# Mutational analysis of a nanobody designed against phosphoglycerate mutase

The target is phosphoglycerate mutase from Enterococcus.

Target sequence: MTRFYFLRHGITEINEQRRFNGGRVDSPLTPEGIEQTKKLRPFFANLRFDTIYVSPQFRAQTTLQLAVNPNQYVVDERLREFYFGDWEGIPFEDVPKETRQLYRNHPEAFPTADYQMESYEEVFARGKAVVDELARRFPDGHVLIAGHGVHLTLLIQCLLGNGIADFRKDGLLPNASVTIVDYQLHTPQAQLIQWAITGK

Starting nanobody, numbered sequentially along the chain: QVQLVESGGGLVQPGGSLRLSCAASGFTFSRSIMSWVRQAPGEGFEWVSSIDYIGITQDGDSAKGRFTTSRDDAKNTLYLQMSNLQPEDTGVYYCATGPYIVYRGEYDSWGQGTQVTVSS

Computed backbone of the complex, before any changes:
Amino acid sequence: MTRFYFLRHGITEINEQRRFNGGRVDSPLTPEGIEQTKKLRPFFANLRFDTIYVSPQFRAQTTLQLAVNPNQYVVDERLREFYFGDWEGIPFEDVPKETRQLYRNHPEAFPTADYQMESYEEVFARGKAVVDELARRFPDGHVLIAGHGVHLTLLIQCLLGNGIADFRKDGLLPNASVTIVDYQLHTPQAQLIQWAITGK
Amino acid sequence: QVQLVESGGGLVQPGGSLRLSCAASGFTFSRSIMSWVRQAPGEGFEWVSSIDYIGITQDGDSAKGRFTTSRDDAKNTLYLQMSNLQPEDTGVYYCATGPYIVYRGEYDSWGQGTQVTVSS
């Protein structure tokens, strides 16, 4: 099996402002986000990875540099956050409450195309393609993937056998957290090793 | 107040090089994400590149392999080194910043721009 380590970026200014933090926006980590991310250093200090993949977005790459400071890594466009379309960067409160509740509680029924969003199926597929490629290349390896809250939570929950309808059942991954999953290519379900490790 | 002042534009022949500068003041430059955006005559804004406060860059399709973005935090200056310039690179080049970066130039603060003209 391949051991995947999924790192969600630290808290950014957009997160702190309660705005939609999607695939076409970026902002610096907050001072708190930087410190929380640095607290992951002891966790990573004793780990070695066969490869490291990261989202092109600054918040993910900065988090990777602060937590791991790798010599080599691959920037992969398929690891971008969910694209929120018309909602990119706007405050949560600018979207009507009922619409936000439908988005949050019924992702399987939410009309993503009406807002120029990616579909959840597309978002899962691009993350799954990365996971399957790396599982094929490193069938007994350790792989680090640095990315984003919606994308990684959806990807992990679906790898564990859940569906789009319930990918938020355990909430989104916390900022500056690591989730560990064992996955074997061509199997129906991955094994959860540890959920949402944070620094201490 | 935030101020961004671009310089270094000019007339250059195809295949030539230019280095643009952006002098920044009125904010904490060393903790900012900075961007270059351009506008060709009669066109909309095109994102060129961005650089974060630890030096990580993202390049738009037009910049990949030809343009290098850098920053000097001691001088509060953003740079764009352009090489192998072509007529389609003609336009006004702006530096920009804001609380967040949006791919299509939705920034809080912009410079006045510097003209780049690539013509034989």

All structures and outcomes here are computed predictions, and none has been measured.

## 1. Variant I51Y

I51Y places an aromatic ring in the binder's CDR2, where isoleucine only grazes target F58. Compared with the starting design, which serves as the baseline, the variant shows a large loss of predicted affinity. It cannot be placed reliably on the target. Since I51 contributes little direct contact, the bulkier tyrosine may disturb the nanobody's own packing.

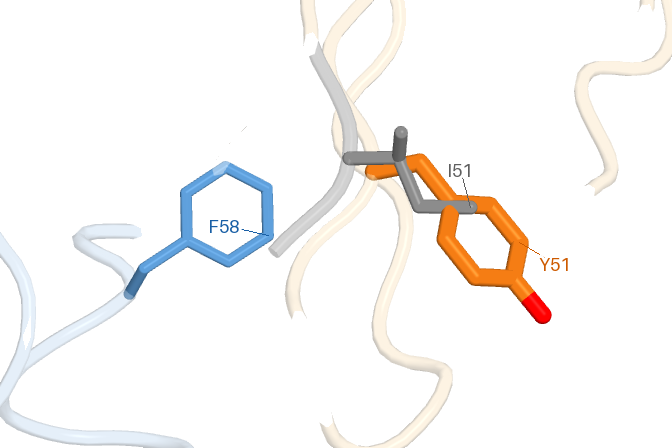
I51Y beside target F58, with the old side chain in gray, the new one in orange and the target in blue. In every panel, a dashed line is a polar contact in that particular model; only those that persist from model to model count as bonds in the text.

## 2. Variant I56W

I56W enlarges a CDR2 residue that rests against target F58 and Q61. Introduced into the baseline, it is predicted to impair binding severely. No dependable binding mode emerges, possibly because the indole is too large to sit against this target helix.

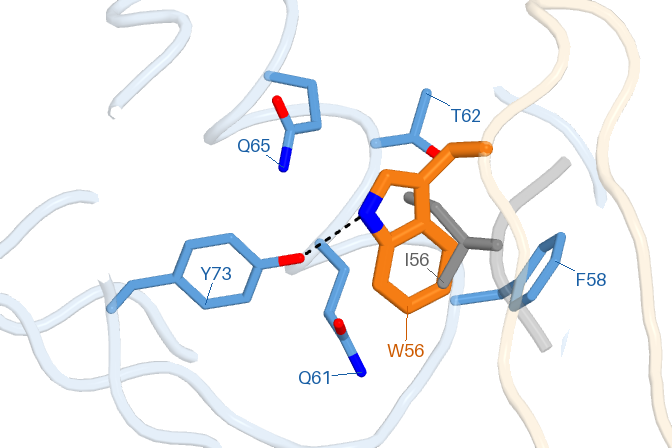
I56W with target F58, Q61, T62, Q65 and Y73.

## 3. Variant S50N

S50N replaces a small CDR2 serine touching target F58 with an amide. Carrying it, the nanobody is expected to be a weaker binder than the baseline. N50 still touches F58, so no lost contact explains the result, although a larger polar group may suit the phenyl ring less well.

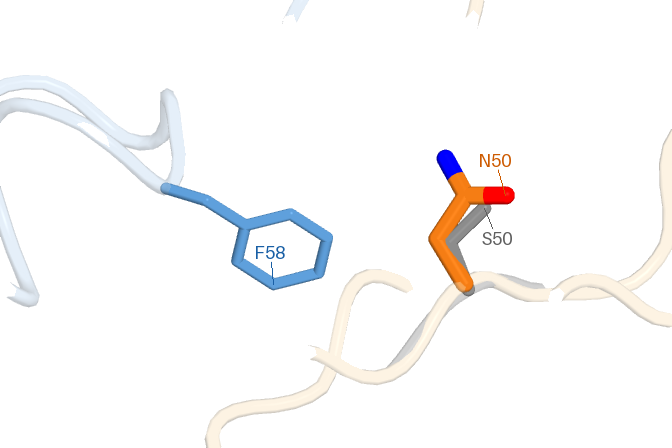
S50N beside target F58.

## 4. Variant R31Q

R31Q removes a positive charge from CDR1, where arginine brushes target P28, L29 and P31. In the model, the mutation appears to compromise binding. Q31 keeps only a marginal contact with P28, while binder R104 gains a hydrogen bond to target Y83. The reach or charge of arginine probably matters despite its light contacts.

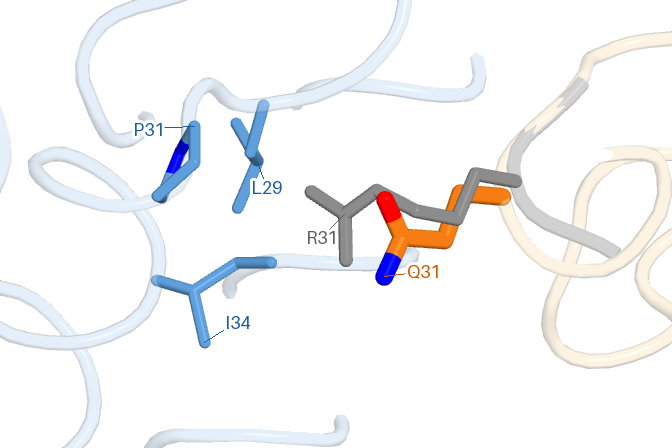
R31Q with target L29, P31 and I34.

## 5. Variant I54V/V102I

I54V shortens a CDR2 side chain lying against target T62 and Q65, and V102I lengthens a CDR3 side chain next to target V25. The pair gives a predicted affinity loss. V54 retains T62 but no longer reaches Q65, and I102 still meets V25. Reduced coverage of the target helix is a plausible cause, but neither mutation is tested alone.

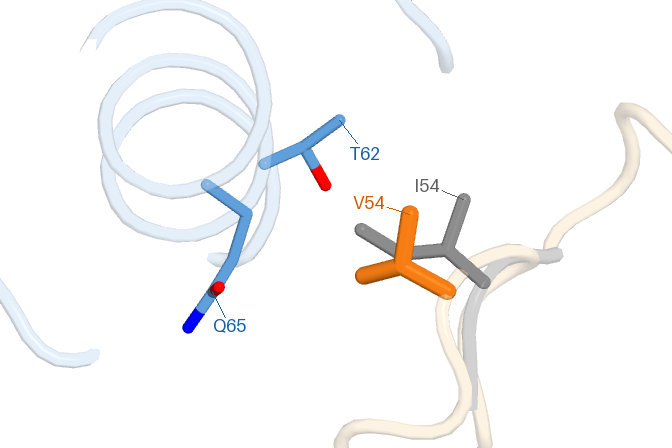
I54V with target T62 and Q65.

## 6. Variant Y53H

Y53H puts a smaller ring in CDR2, where tyrosine contacts target P28, I34 and T62. Tighter binding is computed for this variant, and it becomes the baseline.

H53 keeps P28 and T62 and gives up I34. Elsewhere, binder R31 forms a salt bridge with target E13 and binder I33 reaches target D26, while binder I54 loses target Q65. The smaller ring may let CDR1 settle closer to the target.

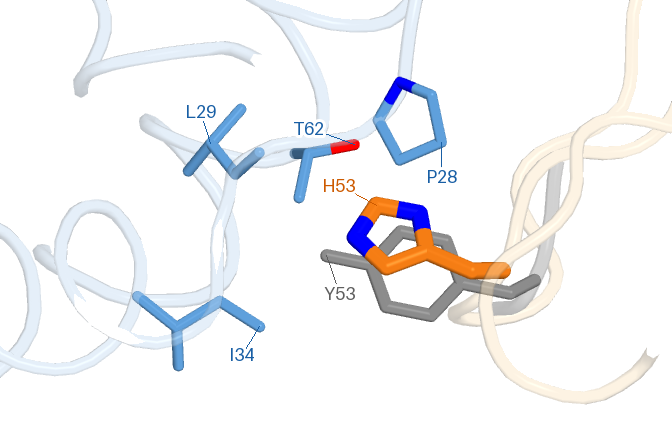
Y53H with target P28, L29, I34 and T62.

## 7. Variant I51Y/T57S

I51Y/T57S alters two CDR2 residues that each make only glancing contact with target F58. Relative to the baseline, the variant shows a large drop in predicted affinity. Its position on the target is uncertain. I51Y alone has the same effect in variant 1, so tyrosine is the likely cause, and the separate effect of T57S is unknown.

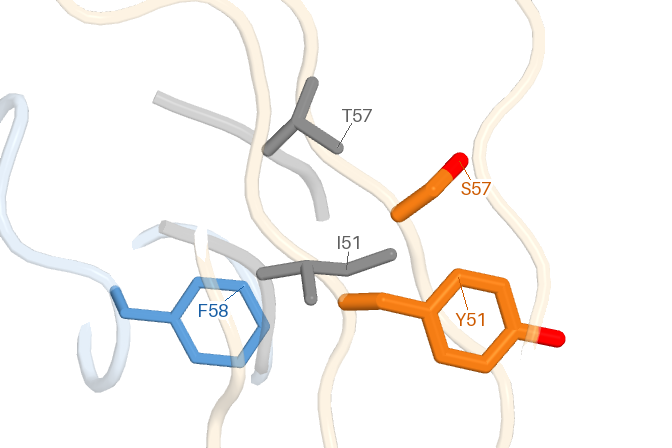
I51Y/T57S beside target F58.

## 8. Variant D52N

D52N neutralizes a CDR2 aspartate that lies against target F58 and hydrogen-bonds to target T62. In this binder, the mutation greatly impairs modelled binding.

N52 preserves both interactions, although binder Y103 loses a hydrogen bond to target D26. The local contacts do not explain so large an effect. The carboxylate may help organize the binding loops in a way that the similarly shaped amide cannot.

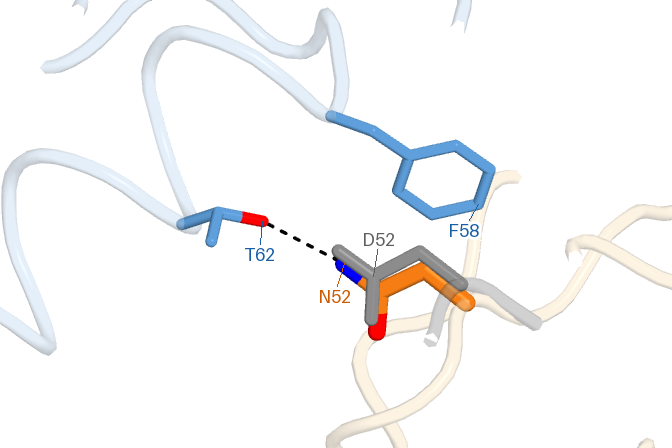
D52N with target F58 and T62.

## 9. Variant I101Y/E106R

I101Y/E106R adds a ring and reverses a charge in CDR3. Binder I101 contacts target D26 and F58 and shares a backbone hydrogen bond with D26, whereas binder E106 has no persistent partner on the target. With both mutations, the nanobody is expected to bind more strongly than the baseline, and both are carried forward.

Y101 keeps the same interactions, and R106 also lacks a stable contact. Binder H53 gains a hydrogen bond to the backbone of target L29, and binder I54 and Y103 now meet target L66 and Q57, respectively. These scattered gains suggest a small adjustment of the whole interface, which cannot be assigned to either mutation.

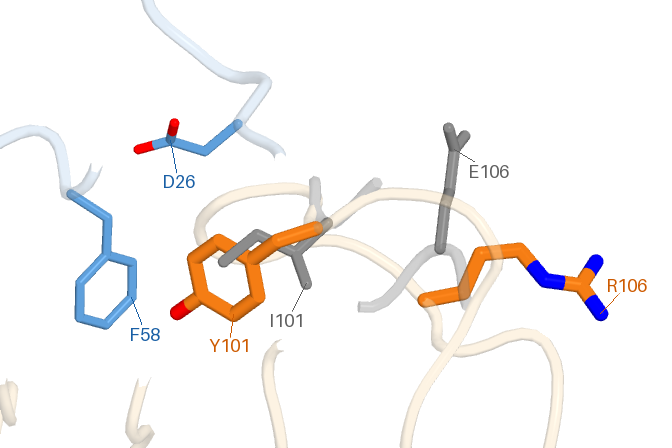
I101Y/E106R with target D26 and F58.

## 10. Variant D52L

D52L substitutes a hydrophobic side chain for the binder aspartate that touches target F58 and hydrogen-bonds to target T62. According to the prediction, it appears to compromise binding severely. No reliable complex is obtained. Leucine cannot make the hydrogen bond, but D52N keeps that bond and also fares poorly, so the charged group itself seems to be needed.

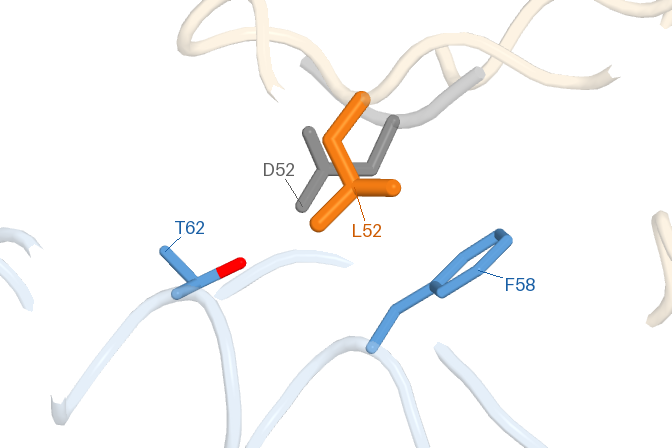
D52L with target F58 and T62.

## 11. Variant Q58E

Q58E adds a negative charge in CDR2, where binder Q58 contacts target F58 and hydrogen-bonds to the backbone of target P56. Predicted affinity is about level with the baseline, which keeps glutamine. E58 retains the F58 contact but loses the hydrogen bond, presumably because a carboxylate cannot donate to a backbone carbonyl. That bond seems to contribute little overall.

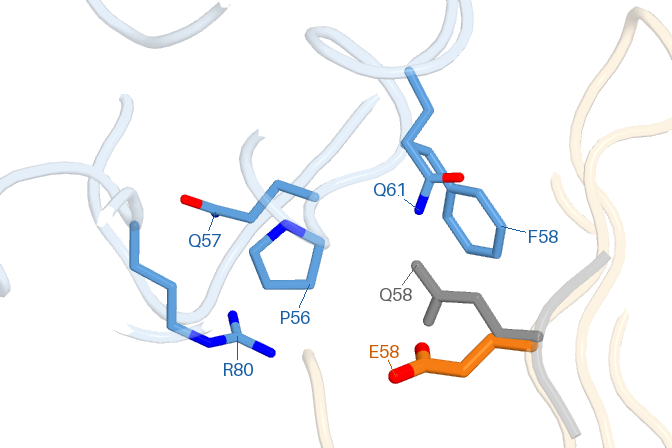
Binder Q58E with target P56, Q57, F58, Q61 and R80.

## 12. Variant Y103F

Y103F removes the hydroxyl from a CDR3 tyrosine lying against target R24, V25, D26 and Q57. This tyrosine hydrogen-bonds to D26 and to the backbone of target F58, and its main chain pairs with that of R24. Much weaker binding is computed for the variant.

F103 only skims R24. Binder H53 also loses its hydrogen bond to target L29, and binder I54 its contact with target L66. The hydroxyl probably anchors the ring between the target's loop and helix, steadying the wider interface.

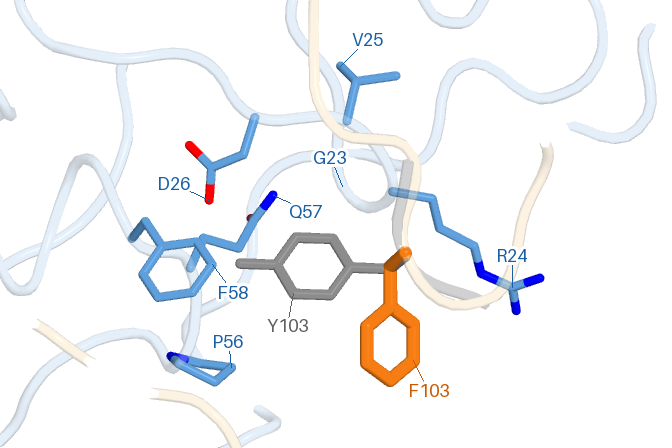
Y103F with target G23 to D26 and P56 to F58.

## 13. Variant Y101L

Y101L returns an aliphatic side chain to the CDR3 position that contacts target D26 and F58. Compared with the baseline, the variant shows essentially no change in predicted affinity, and Y101 is retained.

L101 preserves both contacts and the backbone hydrogen bond to D26, and binder Y100 gains a hydrogen bond to the backbone of target G89. Isoleucine, tyrosine and leucine all support the same contacts at position 101, so an aromatic ring appears unnecessary.

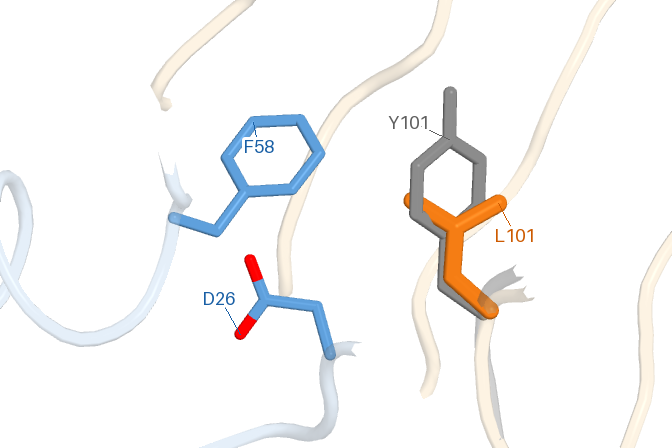
Y101L with target D26 and F58.

## 14. Variant S32F

S32F puts a large ring in CDR1, where serine lightly touches target P28. Added to the baseline, it is predicted to impair binding sharply. F32 finds no lasting target contact, and its neighbor I33 loses target D26. The ring may distort CDR1 while offering nothing to the interface.

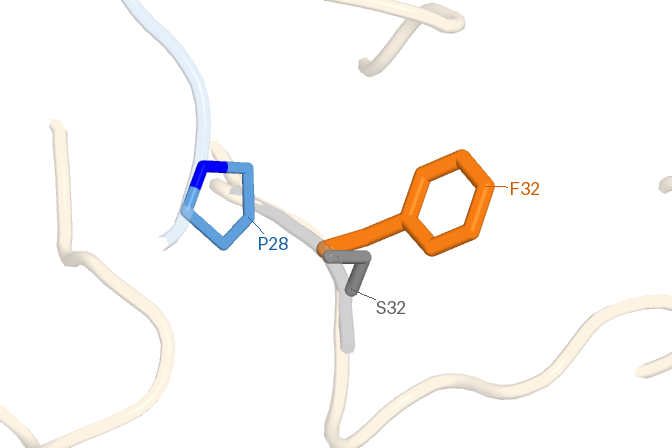
S32F beside target P28.

## 15. Variant I56R

I56R introduces a long, charged side chain where binder I56 lies against target F58, Q61 and Q65. Carrying it, the nanobody is predicted to be a far weaker binder than the baseline. The model finds no convincing bound arrangement. Together with I56W, this suggests that the site needs a compact, nonpolar residue.

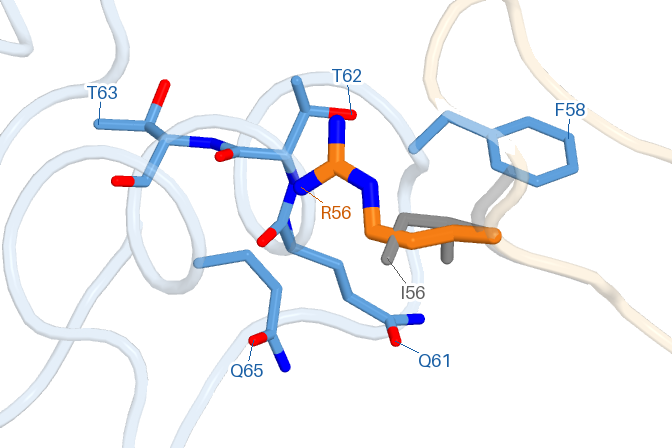
I56R laid onto the earlier design's pose, with target F58, Q61, T62, T63 and Q65.

## 16. Variant Y100F

Y100F removes the hydroxyl from a CDR3 ring that contacts target I14, V25 and G89. In the model, the mutation appears to boost binding, and it joins the baseline. F100 touches the same residues, so the contacts alone do not explain the gain. A nonpolar ring may suit I14 and V25 better, since it has no hydroxyl to strip of water.

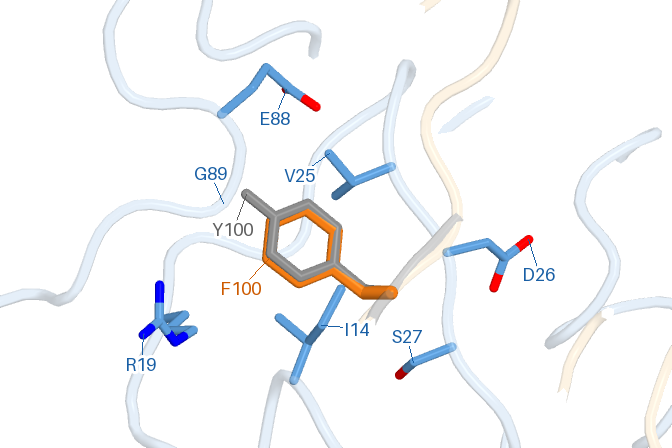
Y100F with nearby target residues, including I14, R19, V25 and G89.

## Final design and interface preferences

The best design carries Y53H/Y100F/I101Y/E106R and is predicted to bind far better than the starting nanobody, with a confidently modelled interface.

Final sequence: QVQLVESGGGLVQPGGSLRLSCAASGFTFSRSIMSWVRQAPGEGFEWVSSIDHIGITQDGDSAKGRFTTSRDDAKNTLYLQMSNLQPEDTGVYYCATGPFYVYRGRYDSWGQGTQVTVSS

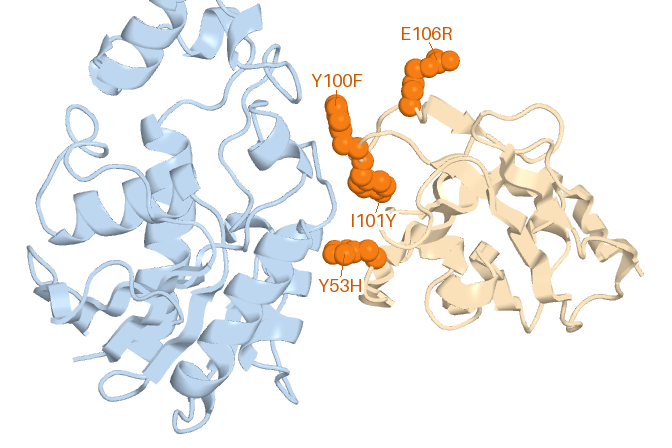
The final complex, with the target in pale blue, the binder in pale orange and the side chains that differ from the start as orange spheres.

The predictions favor a binder that spans the target's R24 to L29 loop and the helical surface from F58 to L66. Target F58 is central, surrounded by binder I33, S50, D52, I56, Q58 and Y101. On this side, the binder does best with a small serine at 50, a carboxylate at 52 and a compact hydrophobic residue at 56. Isoleucine at 54 covers the helix, although its benefit is not isolated.

Along the target loop, binder positions 101 and 103 supply backbone hydrogen bonds. Histidine is favored over tyrosine at 53, and arginine over glutamine at 31, within reach of target E13. The preferred CDR3 rings match their surroundings: tyrosine at 103, where the hydroxyl has polar partners, and phenylalanine at 100, beside nonpolar side chains. Leucine at 101 and glutamate at 58 are tolerated.

The predictions argue against bulky aromatics at binder positions 32, 51 and 56, arginine at 56, and removal of either the D52 charge or the Y103 hydroxyl.